Target sequence, a NadR/Ttd14 AAA domain-containing protein from Pararoseomonas indoligenes: MARPVLTVIAGGPETGKSLIAEALVAYRGQAMIARDHVRSLLQHQVDEWVVTLTTFAMARTLLQADVSVCAVGWNLEADDRAGWRELARETGADCRWVQVEAG

Starting design, a 76-residue minibinder: DIVIFIIRAVLAPKGAKRLTEEESDEIIRRAFSDPDADDEDLRIGAEMYADVKRYLEKKFGRPAYVTVTRRIVRDN

Backbone model:
Amino acid sequence: MARPVLTVIAGGPETGKSLIAEALVAYRGQAMIARDHVRSLLQHQVDEWVVTLTTFAMARTLLQADVSVCAVGWNLEADDRAGWRELARETGADCRWVQVEAG
Amino acid sequence: DIVIFIIRAVLAPKGAKRLTEEESDEIIRRAFSDPDADDEDLRIGAEMYADVKRYLEKKFGRPAYVTVTRRIVRDN
Repeated sequence: MARPVLTVIAGGPETGKSLIAEALVAYRGQAMIARDHVRSLLQHQVDEWVVTLTTFAMARTLLQADVSVCAVGWNLEADDRAGWRELARETGADCRWVQVEAG
Repeated sequence: DIVIFIIRAVLAPKGAKRLTEEESDEIIRRAFSDPDADDEDLRIGAEMYADVKRYLEKKFGRPAYVTVTRRIVRDN
């Protein structure tokens, strides 16, 4: 089986990272997971670490099901990258790193 | 070491000239002229450039100026 791709989108607020993520999945048959959307789905009723773990769990499930994932969030810190790298290792995904910057 | 693709995109002002395919190809060539880049990274970057430009131009009906460059980061 071909390996799924995990694309990690990093960027600050107002950089357009969600729009870039939309573009990157539009022609590739990938699922987009945005941390901000997960927070909204949980109606801001949980601590941020729960939002983080839930986001990772959604991505893990999709990658285990051989669905490529585009994960959108702040993701600018080395610790953020370490978490996604470990997930890619656990699932056998090919990890790609994108940083969106304001033009 | 990891390779991070840096993407910037802006919409052109209304009425701005669209880039020709040749002009777009030249931008890709310059953005990916790093002698240390391997062929797979060049392919991935070119795909990202094309996806972003095509999507934004379709969605907004205006030219999009897109750059995709690479940065190598050492994670310890």

The site has two main parts. The binder's first strand pairs with a target strand through backbone hydrogen bonds to Trp97, Gln99 and Glu101. Its second helix covers a largely hydrophobic target surface formed by Leu19, Ile20, Ala23, Leu24 and Tyr27, bordered by Arg28 and Arg96. Nothing here has been tested experimentally: all structures and effects on binding are computed predictions.

## Variant 1

The pair p.Ile2Phe/p.Asp51Leu is predicted to be neutral, leaving the starting design as the current lead. In the first strand, Phe2 keeps the contact with target Trp97 and also reaches Arg81 and Arg85. In the second helix, Leu51 still lies against target Tyr27 but trades a salt bridge to Arg28 for packing. Gains and losses may cancel.

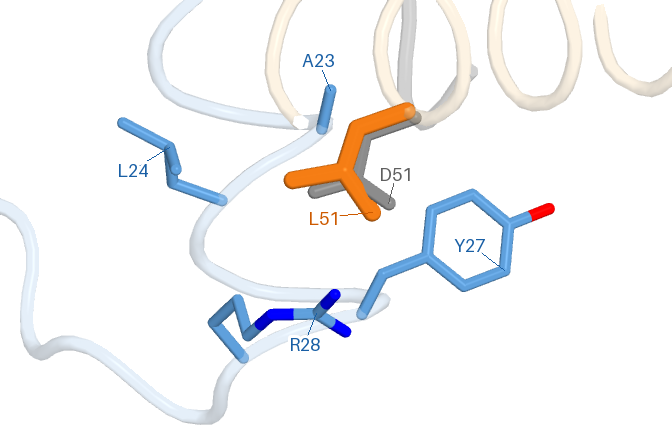
Binder p.Asp51Leu, with the old side chain gray, the new one orange, and target Ala23, Leu24, Tyr27 and Arg28 blue. Each close-up shows one of several predicted models, with close polar atoms joined by dashes; the description keeps to bonds found in a majority of the models.

## Variant 2

Predicted binding is essentially unchanged by p.Ala9Ile/p.Glu21Lys. Ala9, in the first strand, grazes target Ile20; isoleucine approaches more of the target, including Leu19, but just as loosely. Position 21, in the binder's first helix, makes no lasting contact with either side chain.

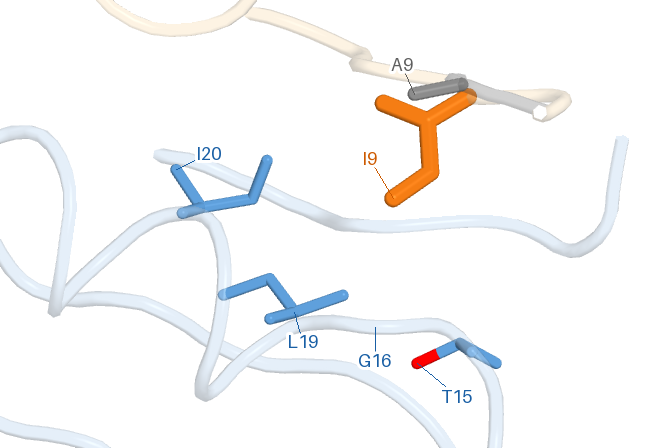
Binder p.Ala9Ile with target Thr15, Gly16, Leu19 and Ile20.

## Variant 3

Together, p.Phe5His/p.Asp39Pro are predicted to strengthen binding, and both are carried forward. His5 retains the backbone bonds to target Trp97 and Gln99, while position 39, in the second helix, stays off the interface. Binder Asp75 gains contact with target Ala78, and binder Glu47 a salt bridge to target Arg96, although that bridge also forms in both preceding variants. Proline may steady the start of the helix, but the contacts offer no clear explanation.

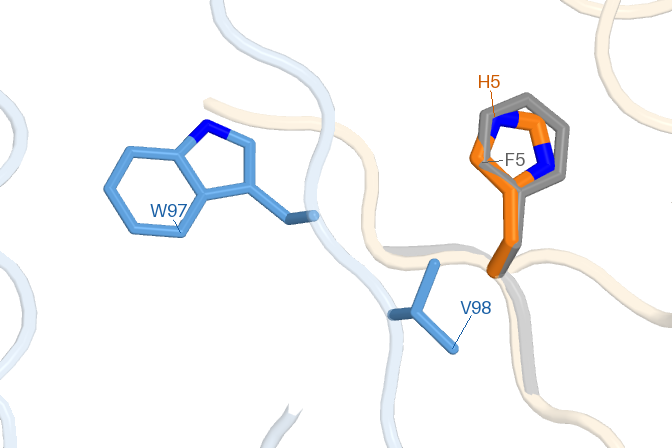
Binder p.Phe5His beside target Trp97 and Val98.

## Variant 4

The replacements p.His5Ser/p.Arg71Ser are predicted to be deleterious and are dropped. Ser5 preserves the backbone pairing, but Ser71, in the second strand, loses arginine's hydrogen bond to target Gln99, and binder Ile6 also loses contact with Gln99. Two small serines may support the strands less well.

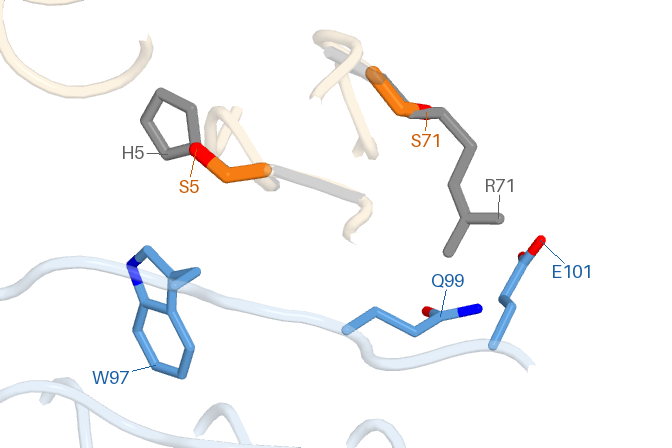
Binder p.His5Ser/p.Arg71Ser with target Trp97, Gln99 and Glu101.

## Variant 5

Weaker binding is predicted for p.Ile4Ala/p.Ile6Ser, so the current lead stands. Binder Ile4 touches target Arg81, Trp97, Val98 and Gln99, whereas alanine reaches only Trp97. Ser6 exchanges packing against target Gln99 and Glu101 for a hydrogen bond to Glu101, which loses its salt bridge to binder Arg8. The new polar bond probably cannot repay the lost nonpolar cover.

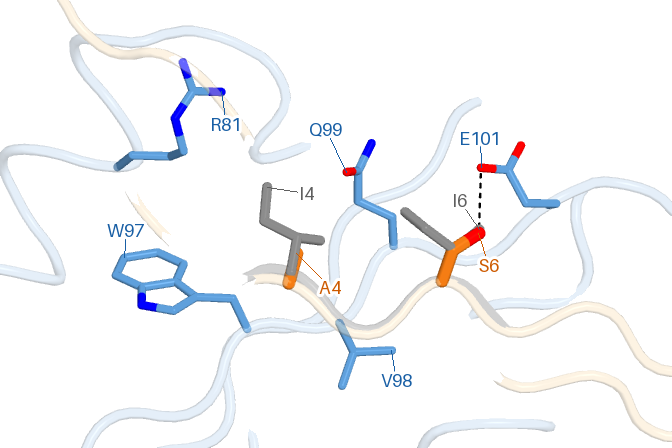
Binder p.Ile4Ala/p.Ile6Ser with target Arg81, Trp97, Val98, Gln99 and Glu101.

## Variant 6

In the second helix, p.Ile44Val/p.Glu47Leu is predicted to be neutral and is not retained. Valine rests on target Arg96 as isoleucine does. Leu47 gives up salt bridges to target Arg28 and Arg96, suggesting that these bridges contribute little overall.

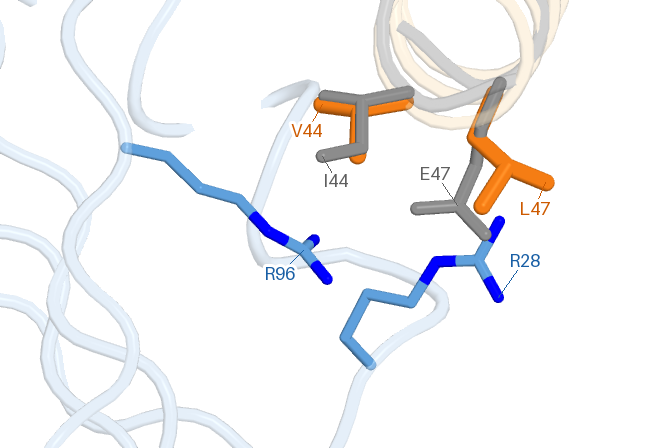
Binder p.Ile44Val/p.Glu47Leu near target Arg28 and Arg96.

## Variant 7

The combination p.Ile7Ser/p.Glu47Asp is predicted to weaken binding greatly. The variant cannot be placed reliably on the target, so its contacts are unknown. In the current lead, Ile7 bonds to the target backbone at Gln99 and Glu101 while its side chain meets Ile20 and Val98, joining both parts of the site. Since variant 6 tolerates losing the Glu47 bridges, serine in this hydrophobic position is the likelier cause.

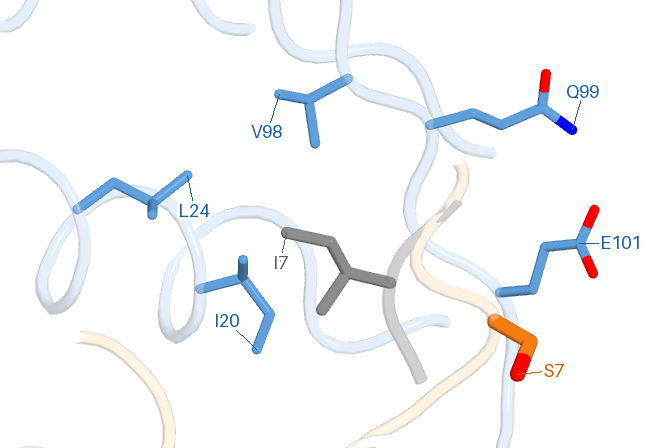
Binder p.Ile7Ser overlaid on the current lead's pose, with target Ile20, Leu24, Val98, Gln99 and Glu101.

## Variant 8

The pair p.Arg18Tyr/p.Glu21Pro is predicted to be beneficial and joins the current lead. Neither loop position 18 nor first-helix position 21 engages the target steadily, before or after, so contacts do not explain the gain. An effect on the binder's own fold is possible, as proline often suits a helix's first turn.

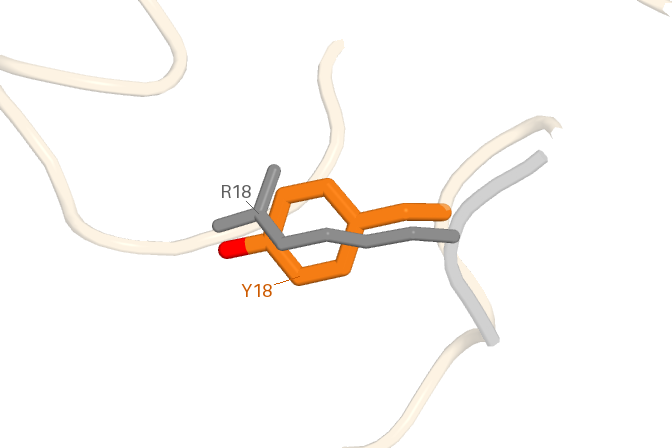
Binder p.Arg18Tyr, with no target residue near enough to draw.

## Variant 9

With p.Ile6Val/p.Val52Ile, predicted binding holds level and the current lead is kept. The shorter Val6 stays against target Glu101 but no longer reaches Gln99. In the second helix, Ile52 meets target Ile20, Ala23 and Leu24 just as valine does, so this patch appears to accept an extra carbon without rewarding it.

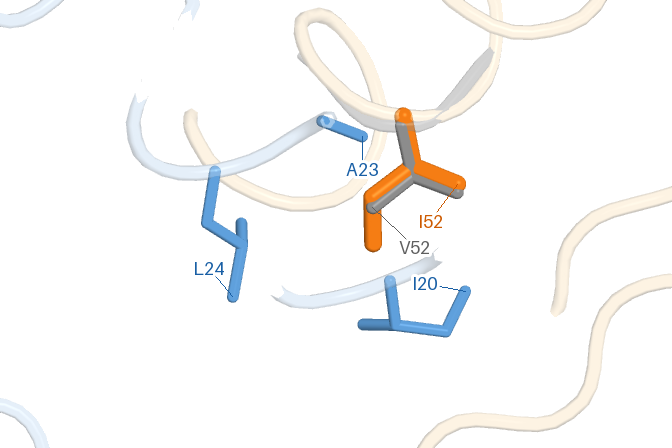
Binder p.Val52Ile with target Ile20, Ala23 and Leu24.

## Variant 10

A neutral effect is predicted for p.Arg8Lys/p.Val10Lys, both in the first strand. Lys8 conserves the positive charge and the salt bridge to target Glu101, while packing against target Gly103 fades at both positions. Contact with that terminal glycine seems dispensable.

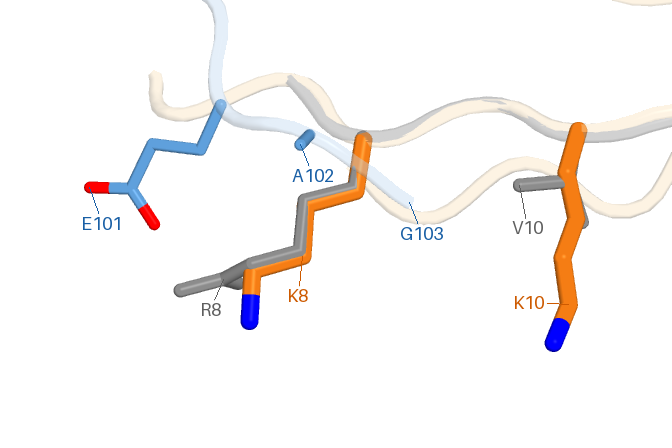
Binder p.Arg8Lys/p.Val10Lys near target Glu101, Ala102 and Gly103.

## Variant 11

The replacements p.Arg8Asn/p.Phe60Ile are predicted to be strongly deleterious, and no dependable bound arrangement emerges. Asparagine cannot reproduce the Arg8 salt bridge to target Glu101. In the second helix, a smaller, β-branched isoleucine may cover target Leu19 less well than Phe60 does. Either replacement, or both, could be responsible.

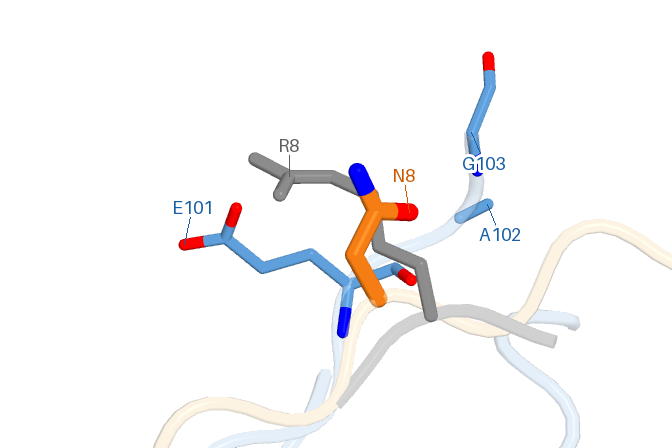
Binder p.Arg8Asn with target Glu101, Ala102 and Gly103.

## Variant 12

Little change in binding is predicted for p.Arg8His/p.Arg71Lys. His8 loses the bridge to target Glu101 but lies against Ala102 and Gly103 and hydrogen-bonds to the latter's backbone, which may compensate. Binder Arg71 only skims target Gln99 and Glu101 in the current lead, so little is lost when lysine makes no lasting contact.

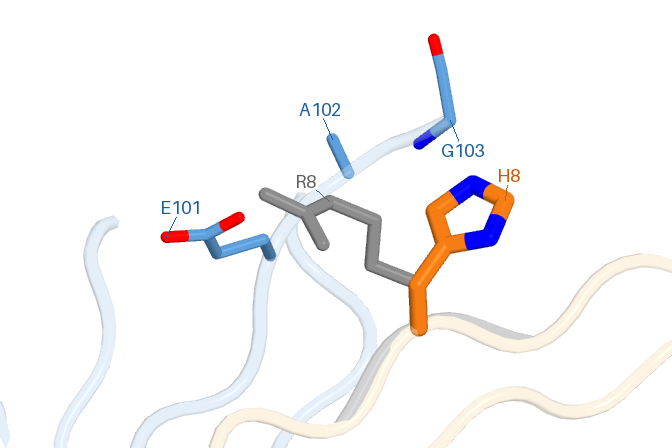
Binder p.Arg8His beside target Glu101, Ala102 and Gly103.

## Variant 13

The pair p.Ile4Val/p.Arg71Glu is predicted to be neutral. Unlike alanine, Val4 retains the contacts with target Trp97, Val98 and Gln99, so a compact, strand-favoring side chain appears sufficient. Glu71 does not engage the target, and reversing this marginal position's charge carries no evident cost.

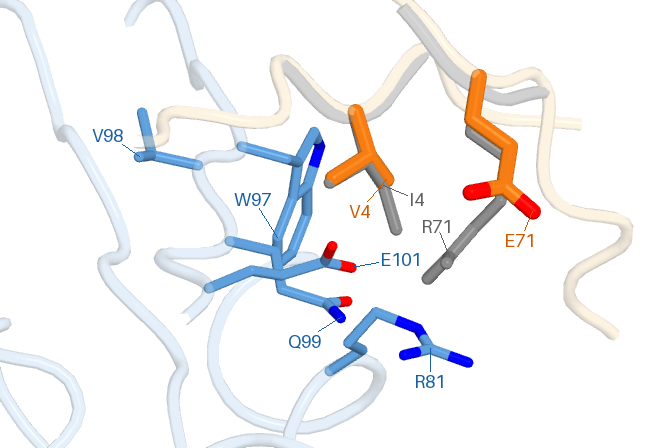
Binder p.Ile4Val/p.Arg71Glu with target Arg81, Trp97, Val98, Gln99 and Glu101.

## Variant 14

Binding is predicted to stay about the same with p.Ile6Leu/p.Ile7Met. Leu6 keeps contact with target Gln99 but not Glu101. Met7 preserves both the backbone pairing and the packing against target Ile20 and Val98, consistent with a need for hydrophobic bulk more than for isoleucine's exact shape.

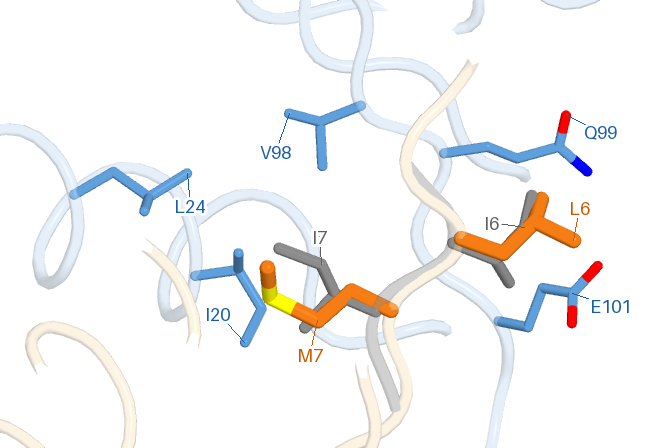
Binder p.Ile6Leu/p.Ile7Met with target Ile20, Leu24, Val98, Gln99 and Glu101.

## Variant 15

Introducing p.Ile4Trp/p.His5Tyr is predicted to weaken binding. Trp4 keeps isoleucine's contacts and adds target Ala10 and Leu76, Tyr5 maintains the backbone bonds, and binder Asp75 parts from target Ala78. These contacts do not readily explain the decline; two adjacent bulky rings may strain the fit of the strand.

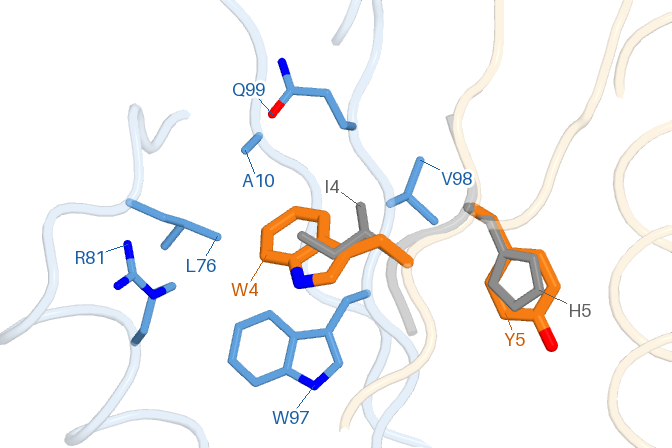
Binder p.Ile4Trp/p.His5Tyr with target Ala10, Leu76, Arg81 and Trp97 to Gln99.

## Variant 16

For p.Arg43His/p.Glu47Leu, the prediction is neutral. His43 removes a positive charge on the second helix from beside target Arg96, while Leu47 forfeits the bridges to target Arg28 and Arg96. The effects may offset each other, or, as variant 6 suggests, charges at this edge may matter little.

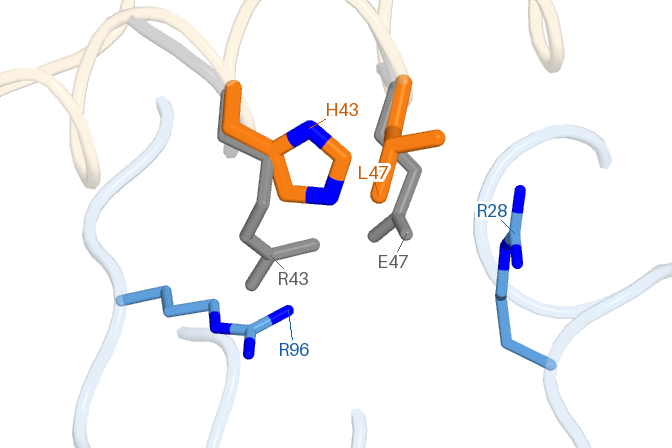
Binder p.Arg43His/p.Glu47Leu near target Arg28 and Arg96.

## Variant 17

Neither a gain nor a loss in binding is predicted for p.Arg54Tyr/p.Leu56Ile. Both second-helix positions keep their partners, Tyr54 against target Tyr27 and Ile56 against target Leu19, which probably accounts for the tolerance. Between them, binder Tyr55 gains contact with Leu19 and loses a backbone hydrogen bond to Tyr27.

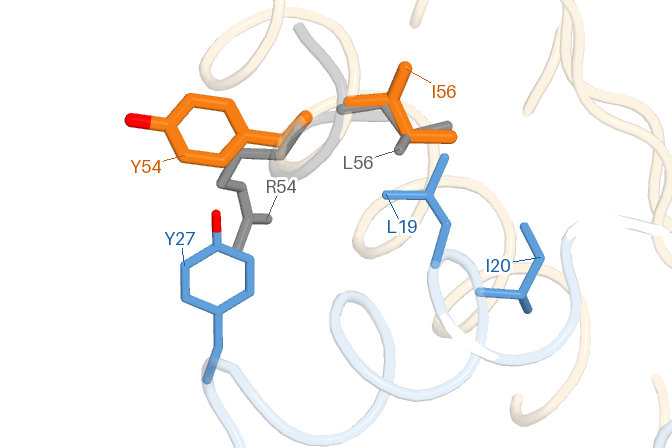
Binder p.Arg54Tyr/p.Leu56Ile with target Leu19, Ile20 and Tyr27.

## Variant 18

The combination p.Glu47Asp/p.Arg54Ile is predicted to be neutral. The shorter Asp47 loses both salt bridges and merely brushes target Arg28, while Ile54 takes over the packing against target Tyr27. Tolerance of Asp47 here further implicates Ser7 in the outcome of variant 7.

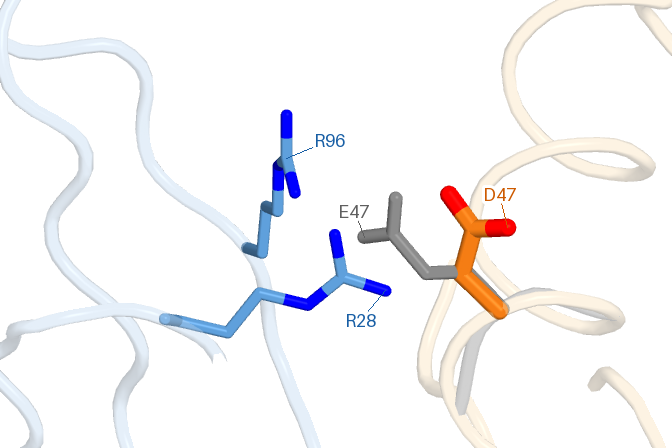
Binder p.Glu47Asp near target Arg28 and Arg96.

## Variant 19

Predicted binding is about equal with p.His5Phe/p.Asp38Thr, which is not adopted. Restored Phe5 makes the same backbone bonds to target Trp97 and Gln99, and binder loop position 38 remains out of contact. This hints that Pro39 matters more than His5 in variant 3, although neither is tested alone.

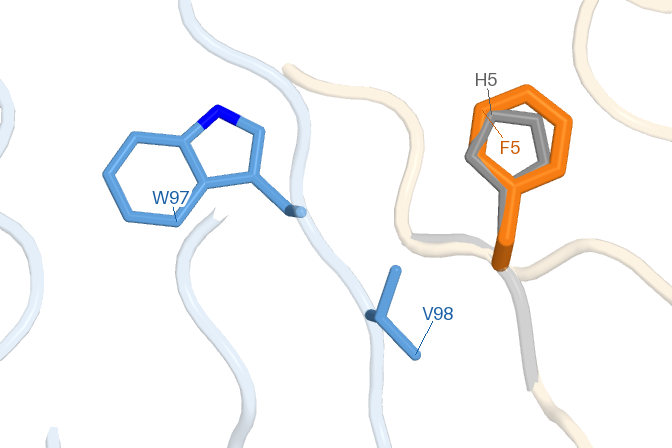
Binder p.His5Phe beside target Trp97 and Val98.

## Final design and interface preferences

The best design overall is variant 8, which carries p.Phe5His/p.Arg18Tyr/p.Glu21Pro/p.Asp39Pro. It is predicted to bind more strongly than the starting design, with a confidently modelled interface.

Final sequence: DIVIHIIRAVLAPKGAKYLTPEESDEIIRRAFSDPDADPEDLRIGAEMYADVKRYLEKKFGRPAYVTVTRRIVRDN

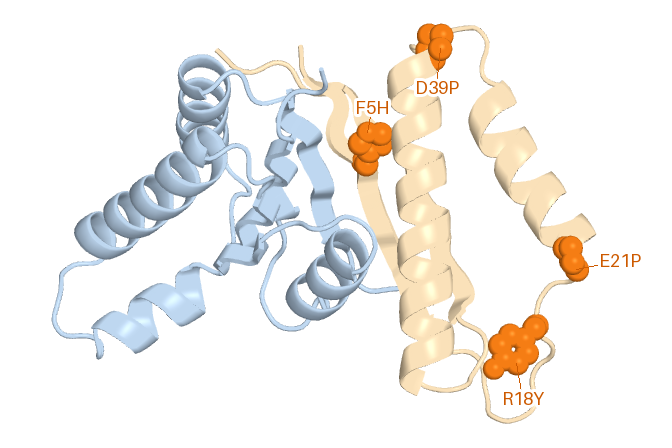
The final complex, with the target pale blue, the binder pale orange and side chains that differ from the start as orange spheres.

The predictions favor a binder strand whose positions 5 and 7 pair with the target backbone at Trp97, Gln99 and Glu101. They favor isoleucine or methionine at position 7, against target Ile20 and Val98, isoleucine or valine at position 4, and an aliphatic residue at position 6. Position 8 accepts arginine or lysine facing target Glu101, or histidine reaching Gly103.

Along the binder's second helix, the favored models place Met48, Val52, Tyr55, Leu56 and Phe60 over the target surface from Leu19 to Tyr27, though Met48 and Tyr55 are never varied. Salt bridges to target Arg28 and Arg96 appear optional. Both predicted gains include a proline early in a helix, away from the target, so the binder's own fold may also repay attention.

The predictions disfavor small or polar residues at binder positions 4, 6 and 7, above all Ser7, as well as the pairs Ser5 with Ser71, Trp4 with Tyr5, and especially Asn8 with Ile60. Because every variant combines two replacements, the preferences at single positions remain inferences.